# Design review: a minibinder for primosomal replication protein N

The target is primosomal replication protein N from Taylorella.

Target sequence: MNIVRLDGVIVEASEIRYSPAQVPILDLILEHSSELDLKHSKRKLNFKIMAQASNSLAEEISKITIGTKLEVTGFLSETRKNSSKLRLLIQSFKKI

Starting binder, a minibinder of 86 residues: GTKGMTLDERVEYFRPLFLELIEDYAASFPEIAERLRASAAEYAESGEFDAVMKEIGKTDDEDQQFEWVQETMFGFDNALEERLAQ

This is the structural model for those sequences.
Amino acid sequence: MNIVRLDGVIVEASEIRYSPAQVPILDLILEHSSELDLKHSKRKLNFKIMAQASNSLAEEISKITIGTKLEVTGFLSETRKNSSKLRLLIQSFKKI
Amino acid sequence: GTKGMTLDERVEYFRPLFLELIEDYAASFPEIAERLRASAAEYAESGEFDAVMKEIGKTDDEDQQFEWVQETMFGFDNALEERLAQ
């Protein structure tokens, strides 16, 4: 099972590009911020994650203004064979 | 890697890589996994697949090759999002 649901703000987005198979692809960076309840304190969590959308999602997200917050669902995949460098492959989203 | 391979040799290198990526994807979505594997296997034997893999093989950049093979997985059946929504 490889499913991720994440809130993130679009902080960077490419223009749509087309793969050799003519798949529309959008590359973007999402910034997540949250607060975790720990045993004796609260901890703020902030990080950026590389994300990618394809097909109709690429076209939909490309029209969304940088700085918009999304809830995304997708899965993690490697960016290079046998690498620990990962990317979130978006399957669905909604503005929040 | 693909260094020193001809385009035809690169296609045969990419074919199992594509199917491996399909398998990893299918593992995340068991509801469609059998259909996805069957559809991908049929596509991987097609002339269209060979033509796409030859285009990918024109670059010597192995990271770009990997990325483009992965991206092909998303579009070999233009209804992928429709399948995921079921």
């Amino acid at each position: 099972m490889n499913i991720v649901r994440l809130d993130g703000v679009i902080v960077e987005a490419s223009e749509i590009r087309y793969s050799p198979a003519q798949v529309p692809i959008l590359d973007l960076i999402l910034e997540h911020s949250s607060e975790l309840d720990l045993k004796h304190s609260k901890r703020k969590l902030n990080f950026k994650i590389m994300a990618q959308a394809s097909n109709s999602l690429a076209e939909e997200i490309s029209k969304i203004t940088i700085g918009t917050k999304l809830e995304v669902t997708g899965f993690l995949s490697e960016t290079r064979k046998n690498s620990s460098k990962l990317r979130l492959l978006i399957q669905s989203f909604k503005k929040i | 890697g693909t260094k020193g391979m001809t385009l035809d040799e690169r296609v045969e290198y990419f074919r199992p890589l594509f199917l491996e990526l399909i398998e990893d994807y299918a593992a995340s979505f068991p509801e469609i996994a059998e259909r996805l594997r069957a559809s991908a296997a049929e596509y991987a034997e097609s002339g269209e697949f060979d033509a796409v893999m030859k285009e990918i093989g024109k670059t010597d950049d192995e990271d770009q090759q990997f990325e483009w093979v992965q991206e092909t997985m998303f579009g070999f059946d233009n209804a992928l999002e429709e399948r995921l929504a079921q």

Every structure and binding effect described here is computed, and none is measured.

## Round 1: L17F and I56K

The starting binder is the reference, the best design so far and the one each swap is made in and judged against. Its L17, in helix 1, rests against target K81, and its I56, in helix 3, against target P20.

With L17F and I56K, the predicted interface is far worse than that of the reference. The variant has no reliable bound arrangement, so its contacts cannot be read. A charged lysine may be a poor partner for the nonpolar proline ring, but the pair does not reveal which swap is responsible.

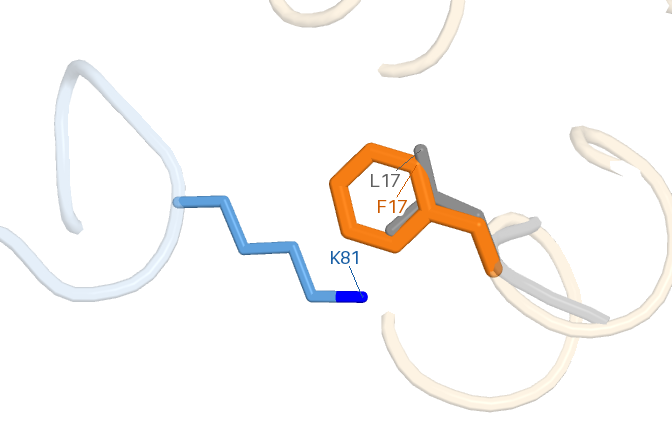
L17F near target K81, with the variant laid onto the earlier design's pose, the old side chain gray, the new one orange and target residues blue. Only one of the repeated predictions is pictured each time, with dashes for its possible hydrogen bonds; the text counts only contacts that most of the models share.

## Round 2: L17E

This swap puts an acid in place of the binder leucine that touches target K81.

L17E seems not to matter for predicted binding, and the reference stays. E17 forms a salt bridge with K81. Exposed charge pairs compete with water, so this one may only repay the lost nonpolar contact.

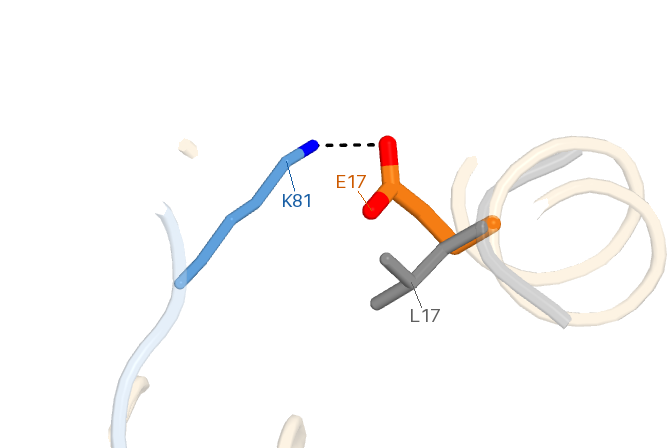
L17E beside target K81.

## Round 3: F29L and F66W

Binder F29 sits in a loop against target F75 and Q91. Binder F66, in helix 4, lies along target E78, T79, R80 and K81.

The calculations indicate that F29L with F66W is neutral toward complex formation, so neither is kept. L29 loses F75 and only grazes Q91, while W66 covers the same stretch as before and binder N78 picks up target N55. Both positions may be tolerant, or a loss at one may cancel a gain elsewhere.

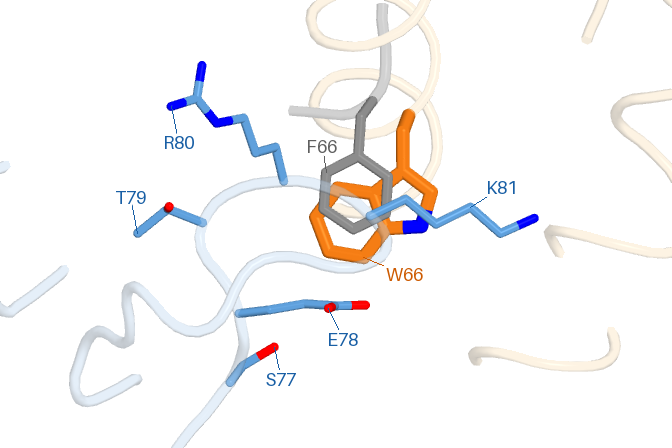
F66W beside target S77, E78, T79, R80 and K81.

## Round 4: I56W

The binder isoleucine against target P20 now becomes tryptophan, with no accompanying swap.

After I56W, the binder is expected to show a large loss in affinity relative to the reference. No trustworthy pose emerges. The bulky ring may not fit beside P20, or it may disturb the binder's own helices. Together with round 1, this suggests that position 56 needs a compact nonpolar side chain.

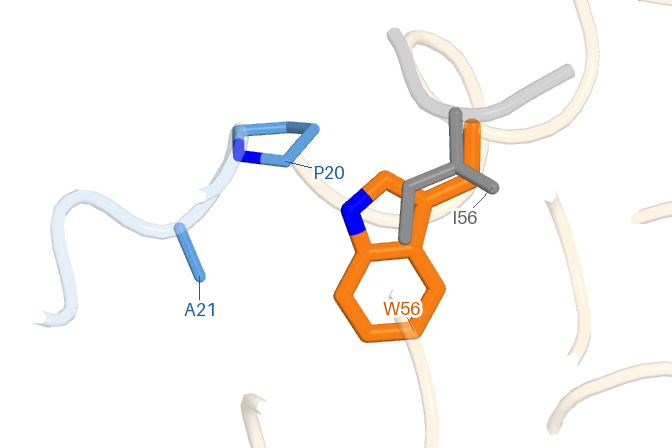
I56W near target P20 and A21.

## Round 5: F66Y and F74M

Both swaps are in helix 4. Binder F66 lines target E78 through K81, while binder F74 contacts target S54 and L89 and makes a backbone hydrogen bond to target N55.

In the model, this variant looks like a better binder than the reference and replaces it, carrying both swaps forward. Y66 keeps the same partners. M74 keeps the N55 bond and L89, and trades S54 for target F75. Binder Q70 also reaches L89, and binder S28 bonds to the backbone of target N2. Flexible methionine may fit the hydrophobic patch better than a rigid ring, though neither swap can be credited separately.

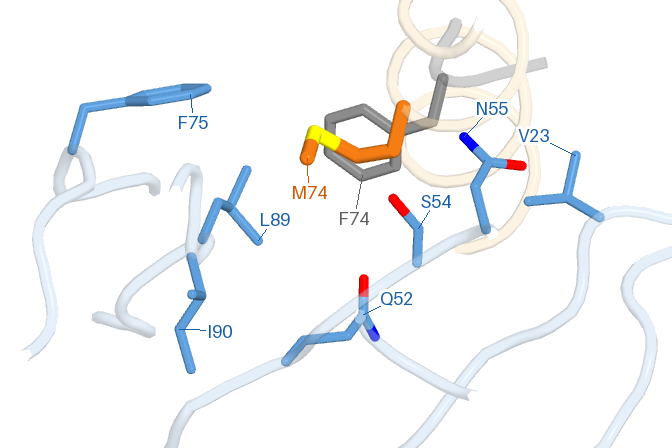
F74M among target V23, Q52, S54, N55, F75, L89 and I90.

## Round 6: E81R

In the new reference, binder E81 in helix 4 lies against target L57. The swap reverses its charge.

The modelled interface for E81R is worse than that of the reference, which stands. R81 leaves L57 and just brushes target Q91. Elsewhere, binder F29 gains target I3, and binder N78 and E82 gain hydrogen bonds to target S54 and S56. Arginine appears to find little to hold in this setting, but the contacts do not fully explain the loss.

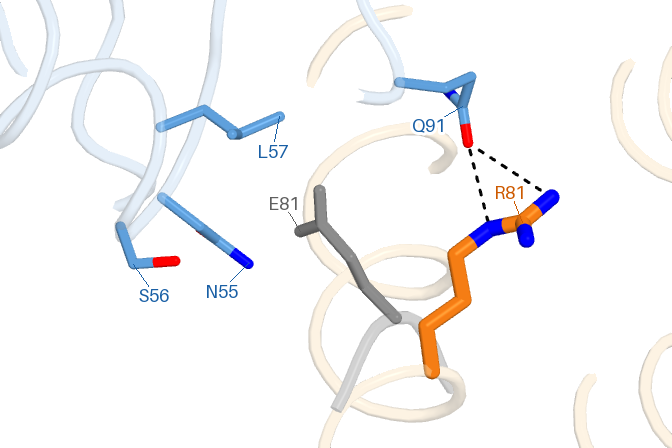
E81R near target N55, S56, L57 and Q91.

## Round 7: F29N

A small polar amide replaces the binder ring that lies against target F75 and Q91.

F29N seems to hurt predicted binding and is dropped. N29 makes a hydrogen bond to Q91 but no longer contacts F75. That bond probably cannot repay the lost nonpolar surface, some of which the leucine of round 3 still offers.

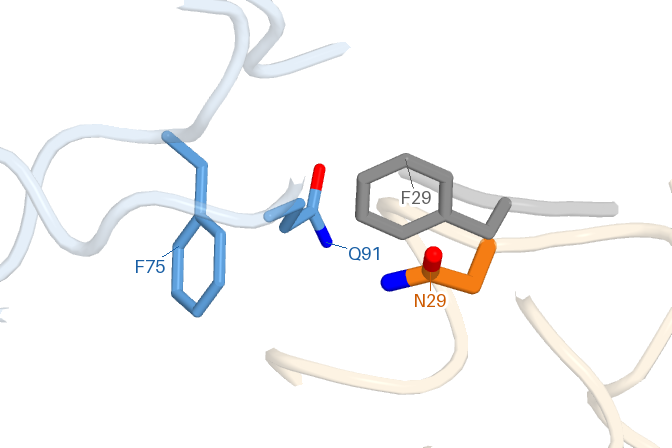
F29N beside target F75 and Q91.

## Round 8: E81A

This swap trims binder E81, still against target L57, to a methyl group.

By calculation, E81A neither favors nor disfavors complex formation, and the reference is unchanged. A81 has only a faint contact with target Q91, and binder N78 bonds to target S54. The glutamate apparently contributes little, so the loss of L57 alone is unlikely to explain round 6.

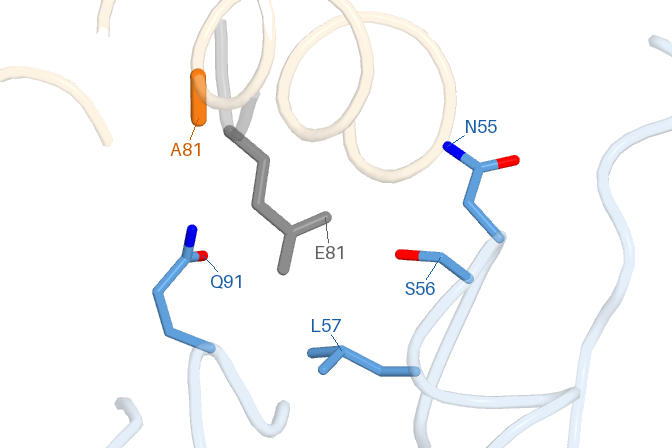
E81A near target N55, S56, L57 and Q91.

## Round 9: Y66E and E71D

Binder Y66 covers target E78 through K81. Binder E71, also in helix 4, forms a salt bridge with target R17 and contacts target S19 and I25.

After Y66E and E71D, the binder is predicted to lose affinity relative to the reference, and both are discarded. E66 exchanges the broad ring contact for a hydrogen bond to the backbone of K81. D71 retains all its partners. Binder T72 loses target A21, while binder M74 gains target S54. Losing the ring is a plausible cause, although the shorter, less helix-friendly aspartate may share the blame.

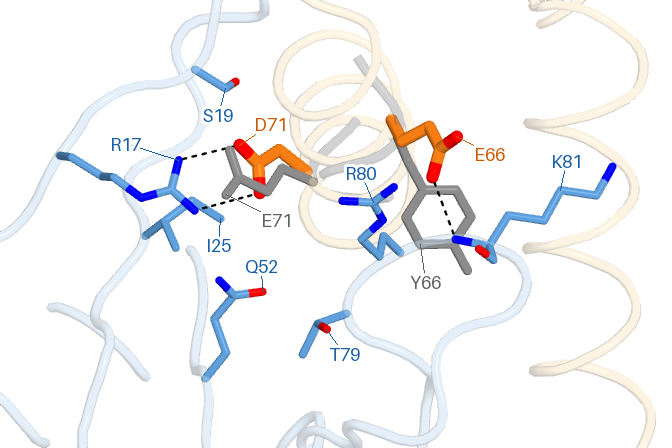
E71D and Y66E with target R17, S19, I25, Q52, T79, R80 and K81.

## Round 10: D77T

Binder D77, in helix 4, makes only glancing contact with target Q91.

The D77T variant looks like a better binder in the predictions and becomes the reference. T77 has no persistent target contact, but binder N78 and E82 gain hydrogen bonds to target S54 and S56. Those bonds also appear in the weaker variant of round 6, so they are not a sufficient explanation. Removing an unpaired charge from the edge of the interface may be what helps.

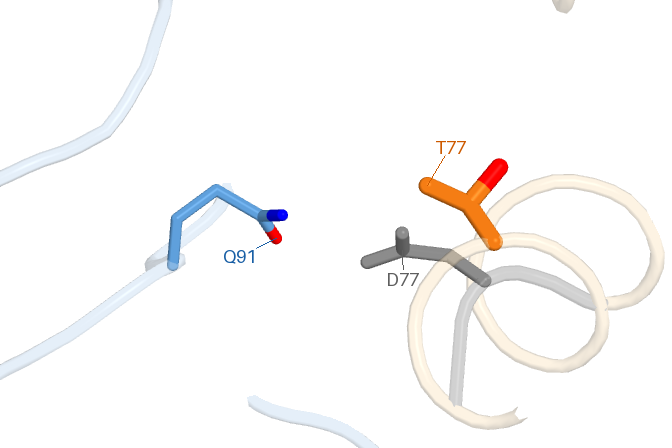
D77T near target Q91.

## Round 11: E55I

Binder E55, in helix 3, lies just within reach of target P20.

The computed interface for E55I is about equal to that of the reference, and the swap is not kept. I55 also only skims P20. New contacts elsewhere, from binder F29 to target T73 and from binder N78 to the backbone of target S54, bring no clear benefit. Position 55 is probably too peripheral to bury a hydrophobic side chain.

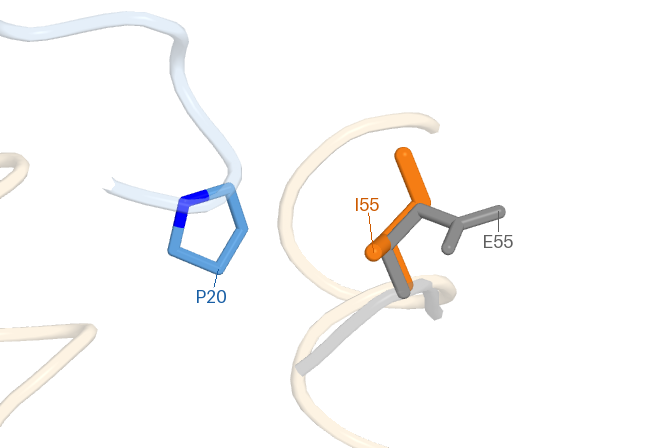
E55I near target P20.

## Round 12: L19I

Binder L19, in helix 1, has no lasting contact with the target.

L19I appears to make no difference to predicted binding, so leucine stays. I19 does not engage the target either, and a conservative swap away from the interface presumably leaves the binding surface intact.

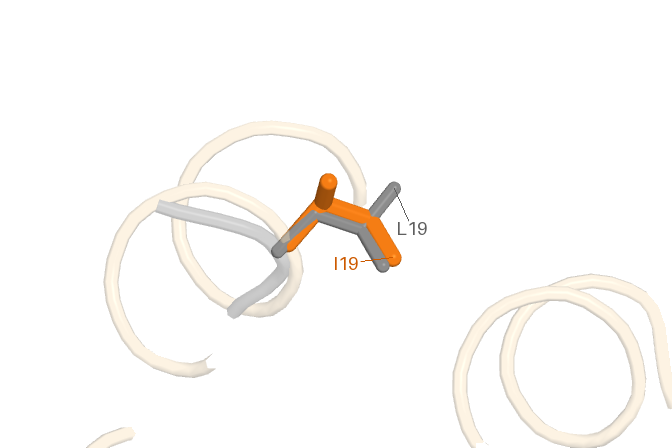
L19I, with no target residue close enough to be drawn.

## Round 13: E81R

The swap of round 6 returns in a reference that now carries T77. Here binder E81 only grazes target Q91.

The calculations indicate that E81R favors complex formation, and this variant becomes the reference. R81 settles against Q91, which it only brushed in round 6. Since the two backgrounds differ only by D77T, the effect seems to depend on this neighbor one helical turn away. Binder D77 may draw the arginine toward itself, whereas T77 would leave it free to reach the target.

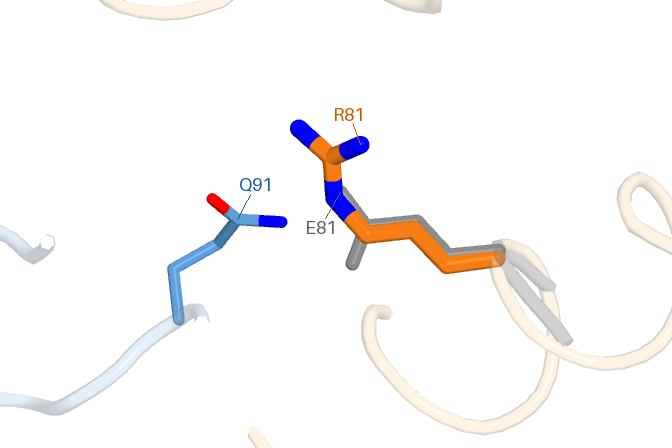
E81R beside target Q91.

## Round 14: W68V and G75S

In helix 4, binder W68 rests on target P20, and binder G75 makes a backbone hydrogen bond to target N55.

After W68V and G75S, the binder is expected to show a large loss in affinity, and neither is retained. V68 still touches P20, and S75 keeps the N55 bond and adds target V23. Binder D63 gains a salt bridge with target R80, but binder I56, Y66 and E71 lose target P20, T79 and S19, respectively. These scattered losses suggest that the binder shifts. Valine may leave a gap or serine may crowd a close approach, and the pair cannot distinguish the two.

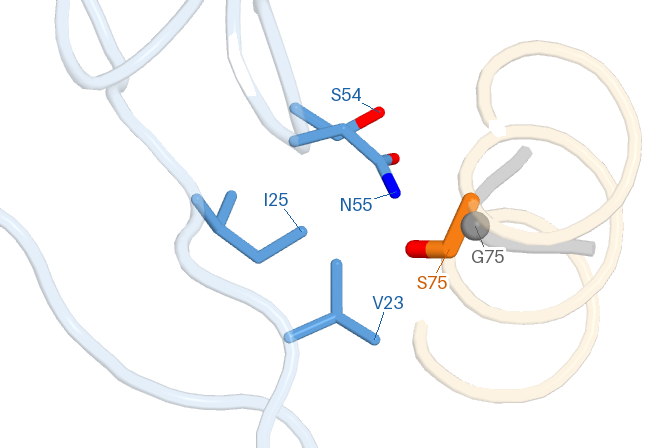
G75S among target V23, I25, S54 and N55.

## Round 15: E67R

This swap reverses the charge of binder E67, a helix 4 residue that forms a salt bridge with target R87.

As modelled, the E67R variant looks like neither a better nor a worse binder, and the reference holds. R67 gives up the bridge, lies against target T79 and hydrogen bonds to its backbone. The long side chain seems to find a substitute of similar value.

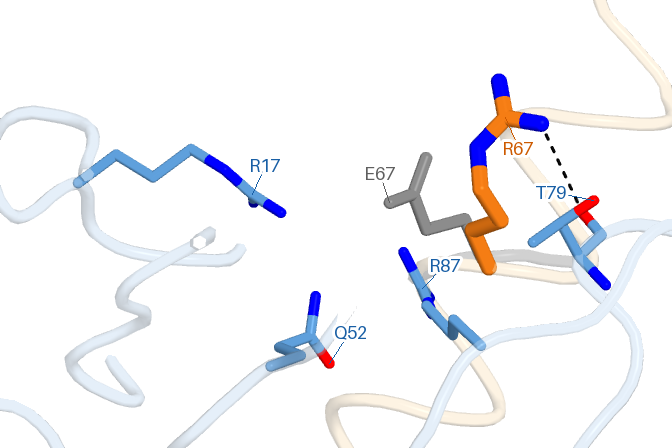
E67R near target R17, Q52, T79 and R87.

## Round 16: F29K and E82Q

Binder F29 contacts target F75 and Q91. Binder E82, in helix 4, hydrogen bonds to both the side chain and the backbone of target S56.

The predicted interface for F29K with E82Q is about equal to that of the reference, so neither is adopted. K29 retains only Q91, and Q82 hardly reaches S56. Binder S28 leaves target N2, contacts F75 and bonds to Q91, while binder R81 bonds to the backbone of Q91. This rearrangement may offset the losses, and lysine's long stem may preserve nonpolar contact that asparagine cannot.

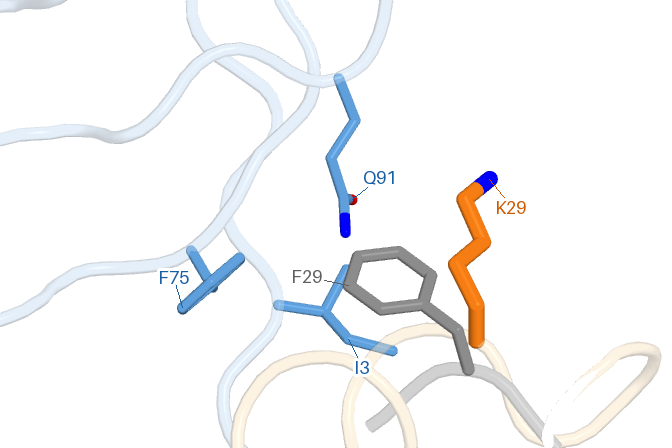
F29K near target I3, F75 and Q91.

## The resulting design

The best design is the reference from round 13, carrying F66Y, F74M, D77T and E81R. It is predicted to bind far better than the starting binder, with a confidently modelled interface.

Final sequence: GTKGMTLDERVEYFRPLFLELIEDYAASFPEIAERLRASAAEYAESGEFDAVMKEIGKTDDEDQQYEWVQETMMGFTNALRERLAQ

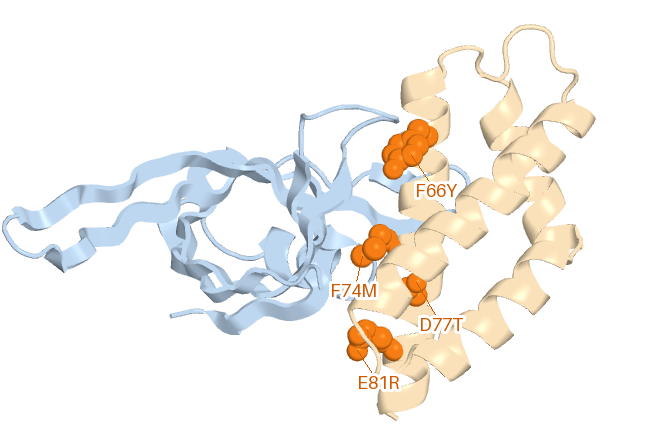
The whole final complex, with the target pale blue, the binder pale orange and the side chains that differ from the start as orange spheres.

## What the target wants from a binder

The predictions favor an interface carried mainly by binder helix 4. They favor an aromatic ring at binder 66 along target E78 through K81, and methionine at 74 against target F75 and L89, adopted together. Binder Y25 and F29 also cover F75. At 29, asparagine scores poorly alone, whereas leucine and lysine are tolerated in paired swaps.

Around target P20 and A21, the favored design keeps binder V52, I56, W68 and T72, with G75 close to target N55. The swaps to avoid are I56W, I56K with L17F, W68V with G75S, and Y66E with E71D.

The polar contacts join binder E71 to target R17, Q70 to target S77 and E78, N78 to target S54, and E82 to target S56. Binder E20 and E67 pair with target K81 and R87, although the latter bridge appears replaceable. Near target Q91, the predictions favor uncharged threonine at binder 77, and arginine at 81 once that threonine is present. The single swaps at binder 17, 19 and 55 offer no predicted gain.